Substitutions in a minibinder against a muconolactone isomerase domain protein

The target, a muconolactone isomerase domain-containing protein from unclassified Ignavibacteria: MDMKEFMATISLPEVISEEYIERIPAQKEYIGKLVSQKKITSYALSSDKTKLWRTFSVNSKEEIRELLLEFPLYLCMDIEIDGLLFHENTKLLFPQLFFN

The starting design, an 80-residue minibinder: MDFNFEELFEMIKKGKNPEGKKKLKRLIKALIKALEKSDDKESKQIAKSLRELLDSLDSDNVNEEALESLLSIIAALNAM

Predicted complex (target, then binder):
């Protein structure tokens, strides 16, 4: 099974609607599903809180497009996708060394 | 209803703006309602923090740090 990694750069909106807010629980549930399936593998939030980065581990770029279209908040999201040659999270590699 | 964070923050920072305060309360109440649909501890803790923020608006103790906390909560909700 040949997994590929992608970075989604998500620009957070300056304007949200009450409909946006009402969809947050469904968005949270969907993200949790993708995390449990190991399809979303990390995330980071910018310090000014305007950008969210999520890494994906999936079979193809077409799969990530299909996953993104199913986000409850898809129409409110401004998303750019980049393929990754590699992705490493050294914090995950070091916790066992520091927390025996 | 639409919530423009830049407009809301400017209205609150200027003070003596009951319309901006009302819109901010509506936003906070909508967030609390959405979070209470979830049963997890994290959502309940965030809803509690939002209720404390809502109480501070009622007592006119709104400041820039409270507004920044709200933005952080919204960003965290999008990350959850």
């Amino acid at each position: 099974m040949d997994m590929k990694e992608f970075m989604a750069t998500i620009s957070l909106p300056e304007v949200i609607s009450e409909e946006y807010i009402e969809r947050i629980p469904a968005q949270k549930e969907y993200i949790g599903k993708l995390v449990s399936q190991k399809k979303i593998t990390s995330y980071a939030l910018s310090s000014d809180k305007t950008k969210l980065w999520r890494t994906f581990s999936v079979n193809s770029k077409e799969e990530i497009r299909e996953l993104l279209l199913e986000f409850p908040l898809y129409l409110c999201m401004d998303i750019e996708i980049d393929g990754l040659l590699f992705h490493e999270n050294t914090k995950l590699l070091f916790p066992q060394l520091f927390f025996n | 209803m639409d919530f423009n964070f830049e407009e809301l923050f400017e209205m609150i920072k200027k003070g003596k703006n009951p319309e901006g305060k009302k819109k901010l309360k509506r936003l906070i109440k909508a967030l609390i309602k959405a979070l209470e649909k979830s049963d997890d501890k994290e959502s309940k803790q965030i809803a509690k923090s939002l209720r404390e923020l809502l109480d501070s608006l009622d007592s006119d103790n709104v400041n820039e740090e409270a507004l920044e906390s709200l933005l952080s909560i919204i960003a965290a909700l999008n990350a959850m």

The site on the target comprised a loop from L12 to S17, a helical stretch from E18 to I31, a second loop from D48 to T50, and the strand residues L45, L52 and R54. The binder's N-terminus lay along the first loop, pairing backbone with backbone. Its second helix rested on target I21 and P25, and its fourth reached target L45 and K49. All structures and binding changes here were computed, and none was measured in the lab. Each variant was compared with the parent sequence, the best design up to that point.

1. L27R, A34S and A79R together ranked far worse. Binder A34 had rested on target I21 and P25, with L27 grazing I16 and I21, while A79 lay against target Y43. The variant could not be placed reliably on the target. Putting polar or charged groups at three nonpolar positions probably spoiled the fit, and the starting design remained the parent.

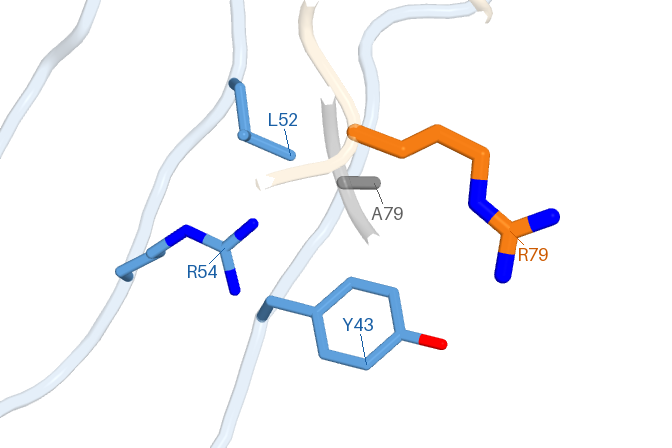
A79R with target Y43, L52 and R54; in the close-ups the old side chain is gray, the new one orange and target residues blue. The close-ups each come from a single predicted structure, whose polar contacts are dashed; only those that persist from model to model count as bonds in the text.

2. With M1S, F5R and R26N, predicted binding was much weaker. Binder M1 had leaned on target E18, R26 had formed a salt bridge with that same glutamate, and F5 had covered target E14 and I16. No dependable pose emerged, so the loss could not be traced to any one substitution.

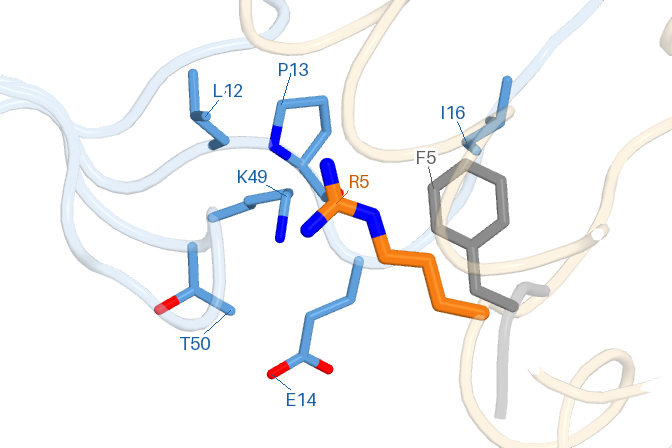
F5R with target L12, P13, E14, I16, K49 and T50.

3. The pair F5R and E6Q was expected to reduce affinity. Glutamine removed a negative charge from beside target E14, which should be harmless in principle, whereas arginine replaced the aromatic ring over target I16. The ring seemed the likelier loss, although the pose was too uncertain to confirm it.

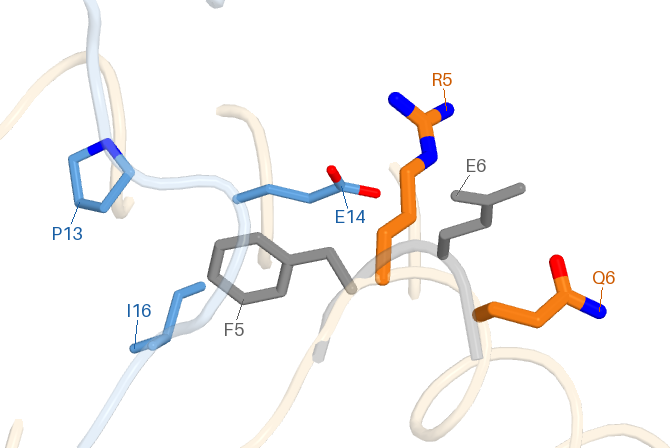
F5R and E6Q near target P13, E14 and I16.

4. For D2E, R26A and D40Y, the predicted effect was strongly negative. Binder D2 had touched target V15, and R26 and D40 had made salt bridges to target E18 and K28. Removing both charge pairs may have been costly, but the new complex was again poorly defined.

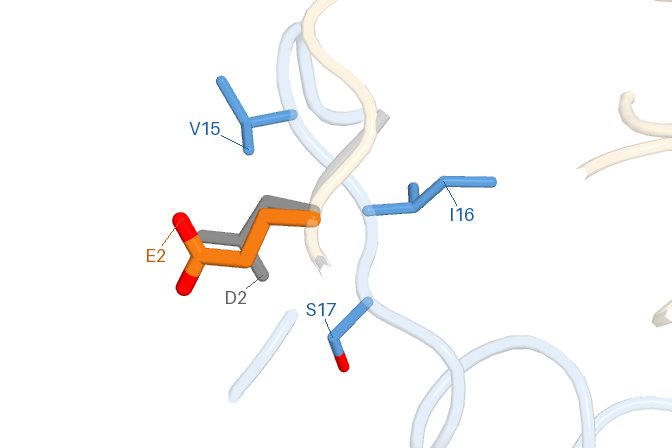
D2E beside target V15, I16 and S17.

5. A variant carrying N4R and L31M ranked worse. Binder N4 had sat against target V15, and L31 against target I21. Both replacements were longer and more flexible, but without a trustworthy pose the contacts offered no explanation. The parent was still the starting design.

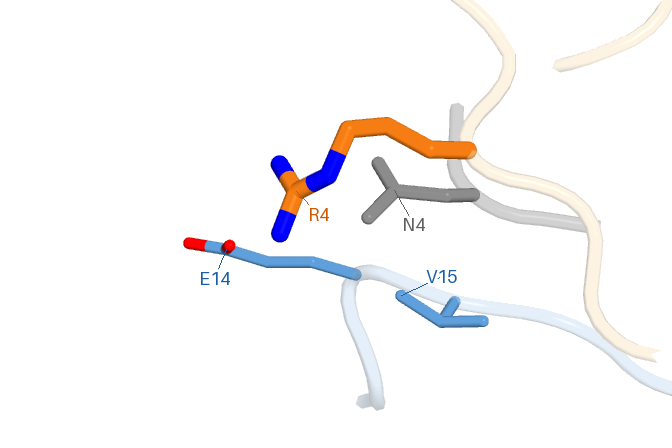
N4R beside target E14 and V15.

6. The combination of F3Y, S43D and N78V was predicted to bind more tightly. Tyrosine kept the phenylalanine's packing on target I16, E18 and I21 and added a hydrogen bond to E18. Binder D43 formed a salt bridge with target K28, which serine had only brushed, while D40 lost its own. Binder V78 gave up the asparagine's contacts with target L12 and R54 and settled on hydrophobic I16. Any of these could have helped, and all three substitutions entered the parent sequence.

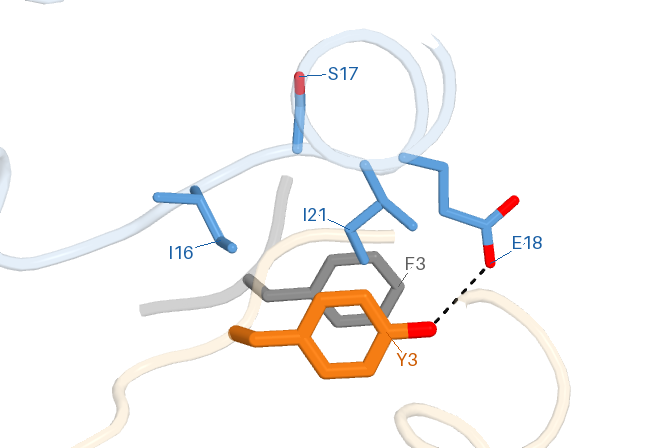
F3Y with target I16, S17, E18 and I21.

7. D40Q with D43E made predicted binding far weaker. Binder D40 was by now only marginally in contact with target K28, whereas D43 held the salt bridge. Glutamate kept the charge but added a carbon, so the reach of this side chain may matter. With two substitutions and no reliable pose, that remained a guess.

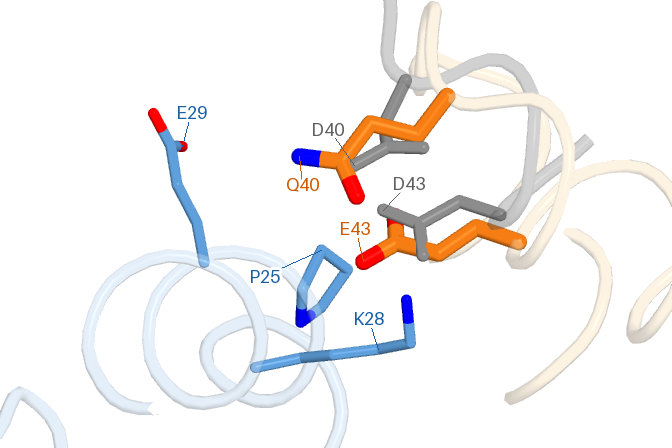
D43E and D40Q near target P25, K28 and E29, with the variant laid onto the earlier design's pose.

8. M1R, F5A and A34W were expected to reduce affinity sharply. Binder R1 lost the methionine's hold on target E18, and A5 scarcely reached I16. The bulky W34 lay on target P25 and K28 but no longer on I21. The binder shifted, and its Y3 came away from target E18 and I21. Tryptophan was plausibly too large for a spot where alanine had allowed close approach.

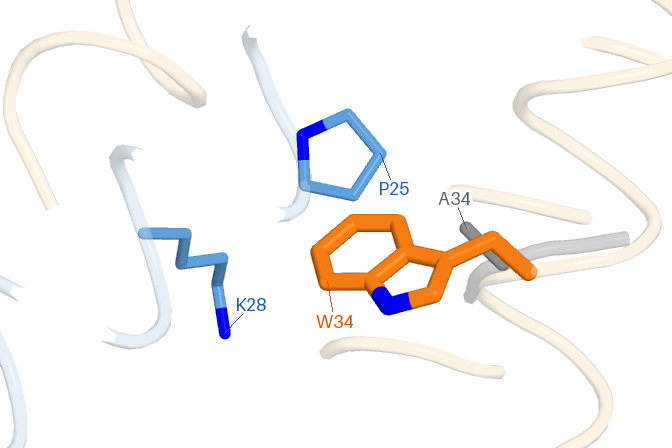
A34W with target P25 and K28, with the old binder laid onto the new pose.

9. Combining E6Q and L53S gave stronger predicted binding. Binder E6 had made no lasting contact, but glutamine, whose amide can donate hydrogen bonds, reached the backbone of target D48 and K49 and lay against K49. Binder position 53 stayed off the interface. The gain therefore probably came from Q6, though it was not tested alone, and both substitutions were carried forward.

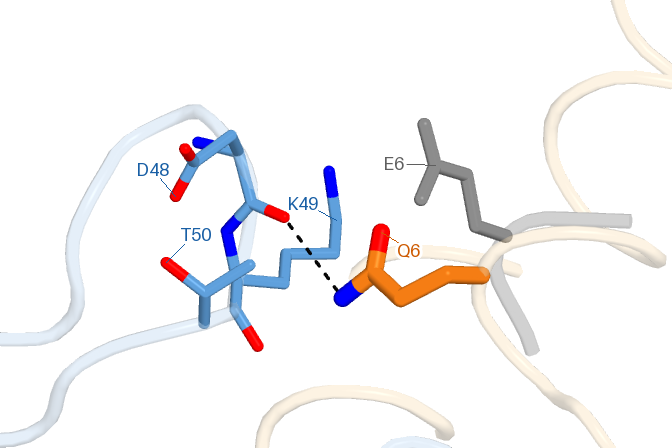
E6Q with target D48, K49 and T50.

10. Y3W and K13E left the ranking essentially unchanged. Tryptophan kept the backbone pairing with target I16 and the packing on E18 and I21, but lost the hydrogen bond to E18. Binder E13 turned a like-charge encounter with target K49 into a salt bridge, while Q6 lost its bond to the K49 backbone. Gains and losses may have cancelled, and the parent was retained.

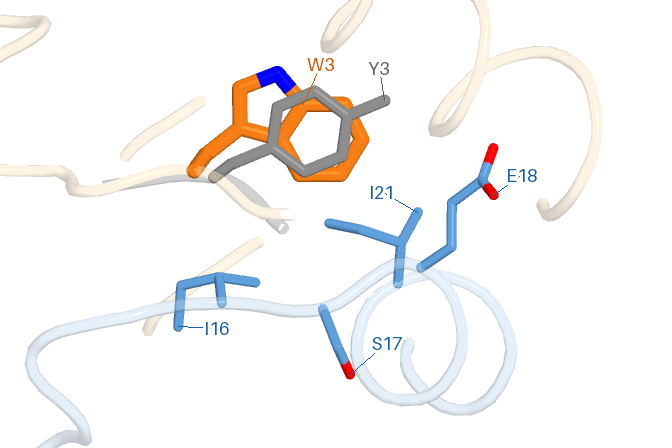
Y3W with target I16, S17, E18 and I21.

11. The predicted effect of K29R, D40R and M80Q was about neutral. Binder position 29 stayed clear of the target, and R40 gained a contact with target E29. Binder Q80 traded packing on target I31 for Q27 and kept its backbone hydrogen bonds to Q27 and R54, which may explain why a polar side chain was tolerated. This variant was not adopted.

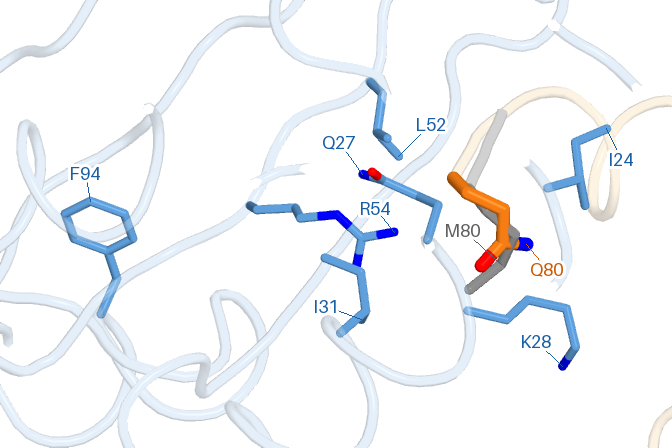
M80Q among target I24, Q27, K28, I31, L52 and R54.

12. Q6R, D40R and A75I were expected to enhance affinity. The longer arginine at binder position 6 bridged the two target loops, bonding to the backbone of P13 and K49 and lying along K49 and T50. Binder I75 reached target L45 as well as K49, and R40 again met target E29. Since D40R had just appeared in a neutral variant, R6 and I75 were the likelier contributors. All three joined the parent sequence.

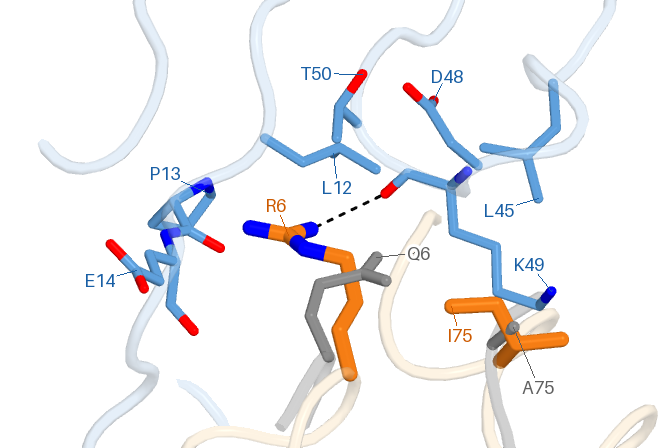
Q6R and A75I with target L12, P13, E14, L45, D48, K49 and T50.

13. With Y3H, R6L and L77N, the binder was predicted to bind much more weakly. The smaller H3 only skimmed the target and lost the backbone pairing with I16. Binder L6 still touched target K49, but its side chain could donate no hydrogen bonds. Binder N77 exchanged packing on target I24 for a hydrogen bond to K28, apparently too little to offset these losses.

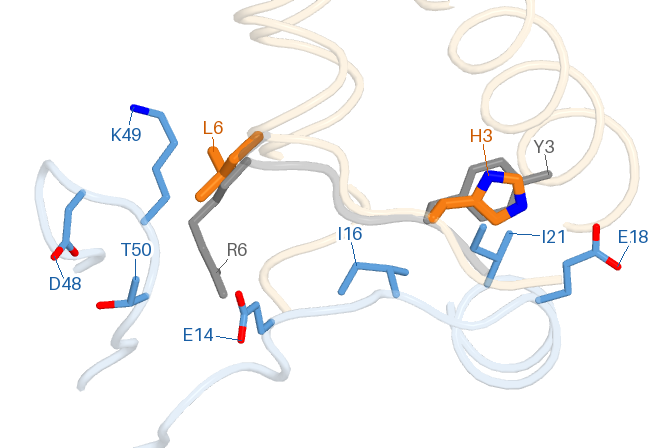
Y3H and R6L with target E14, I16, E18, I21, D48, K49 and T50.

14. D2N, N4D and F9Y ranked worse than the parent. Binder N2 touched target V15 as before. Binder D4 also lay on V15 but lost the asparagine's hydrogen bond to target E14, perhaps because two acids repel. Y9 drew away from target K49, and binder R6 lost its packing there too.

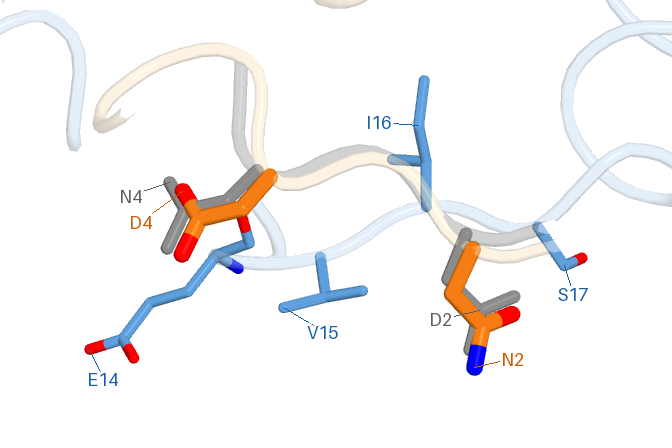
D2N and N4D beside target E14, V15, I16 and S17.

15. N4G, F5I and A30K had a large negative predicted effect. Glycine lost the hydrogen bond to target E14, and binder K30 abandoned the alanine's contact with I21. The binder moved, with I5 taking over the backbone pairing with target I16 from Y3, and M1 leaving target E18. The N-terminal segment appeared to have slipped out of register.

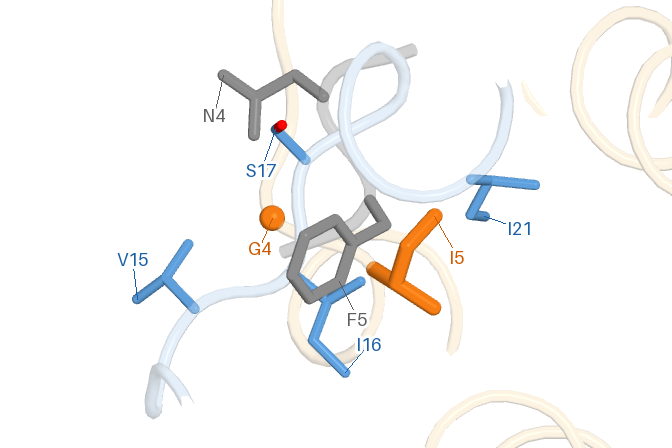
F5I and N4G with target V15, I16, S17 and I21, with the old binder laid onto the new pose.

16. Predicted binding was far weaker for M1W, S38R and D43Q. Binder W1 kept the contacts with target E18, and R38 gained a salt bridge to target E29. However, neutral Q43 turned from its salt bridge with target K28 toward P25, and binder R6 lost its bonds to both target loops. The new contacts seemed a poor exchange for the old.

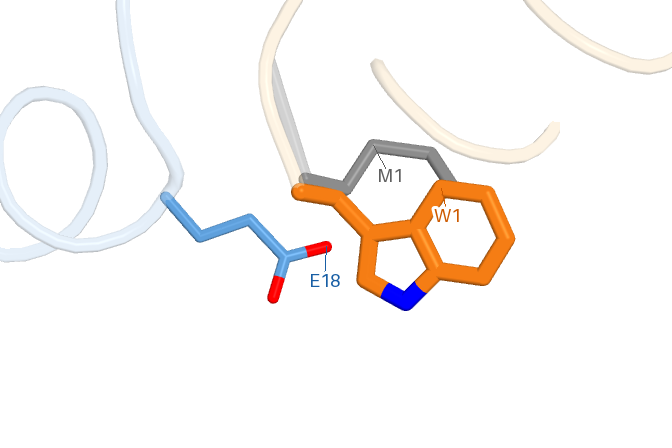
M1W beside target E18.

17. F5R with R6Q ranked far worse. Binder R5 still touched target I16 and added hydrogen bonds to Y20 and the P13 backbone. Yet Q6 hardly reached the target, and binder M1 and Y3 each lost a contact with target E18. The arginine at position 5 may have pulled the N-terminus out of place; its extra bonds did not rescue the variant.

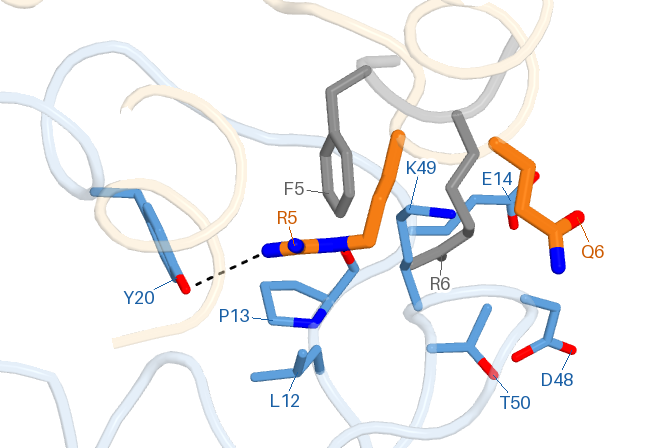
F5R and R6Q with target L12, P13, E14, Y20, D48, K49 and T50.

18. A30V, E42R and I46K were expected to reduce affinity greatly. Binder V30 kept the contact with target I21 and added E18. Binder E42 had formed a salt bridge with target K28, and I46 had lain just within its reach, but neither positive replacement touched the target. Repulsion from K28 was a likely cause, and binder R6 also lost its backbone partners.

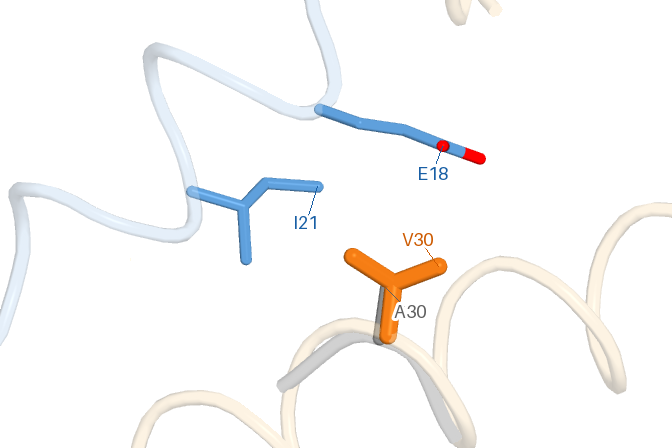
A30V beside target E18 and I21.

The best design overall was variant 12, which ranked far better than the start and had a confidently predicted interface. It carried F3Y, E6R, D40R, S43D, L53S, A75I and N78V.

Its sequence: MDYNFRELFEMIKKGKNPEGKKKLKRLIKALIKALEKSDRKEDKQIAKSLRESLDSLDSDNVNEEALESLLSIIIALVAM

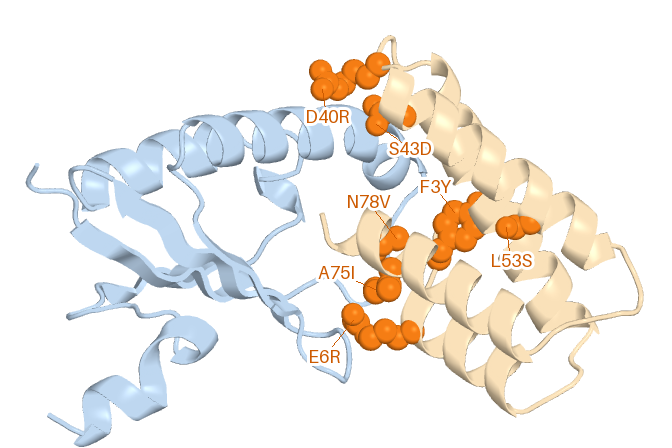
The whole final complex, with the target pale blue, the binder pale orange and side chains that differ from the start as orange spheres.

Because the substitutions came in groups, the lessons for single positions remained inferences. The predictions favored a binder N-terminus paired with the backbone of target I16 and E18, with a large aromatic residue at position 3, an asparagine at 4 to bond with target E14, and phenylalanine at 5 over I16. Every variant that replaced F5 ranked worse. At binder position 6 they favored a long hydrogen-bond donor, with the best design using arginine to span target P13 and K49.

Elsewhere, the predictions favored small alanines at binder positions 30 and 34 against target I21, and hydrophobic side chains at 75, 77 and 78 against target L45, I24 and I16. Target K28 was best met by acids, glutamate at binder position 42 and aspartate at 43. The things to avoid were positive charge facing K28, bulky or charged residues crowding I21, and new contacts gained at the expense of the N-terminal pairing or the bridge between the two target loops.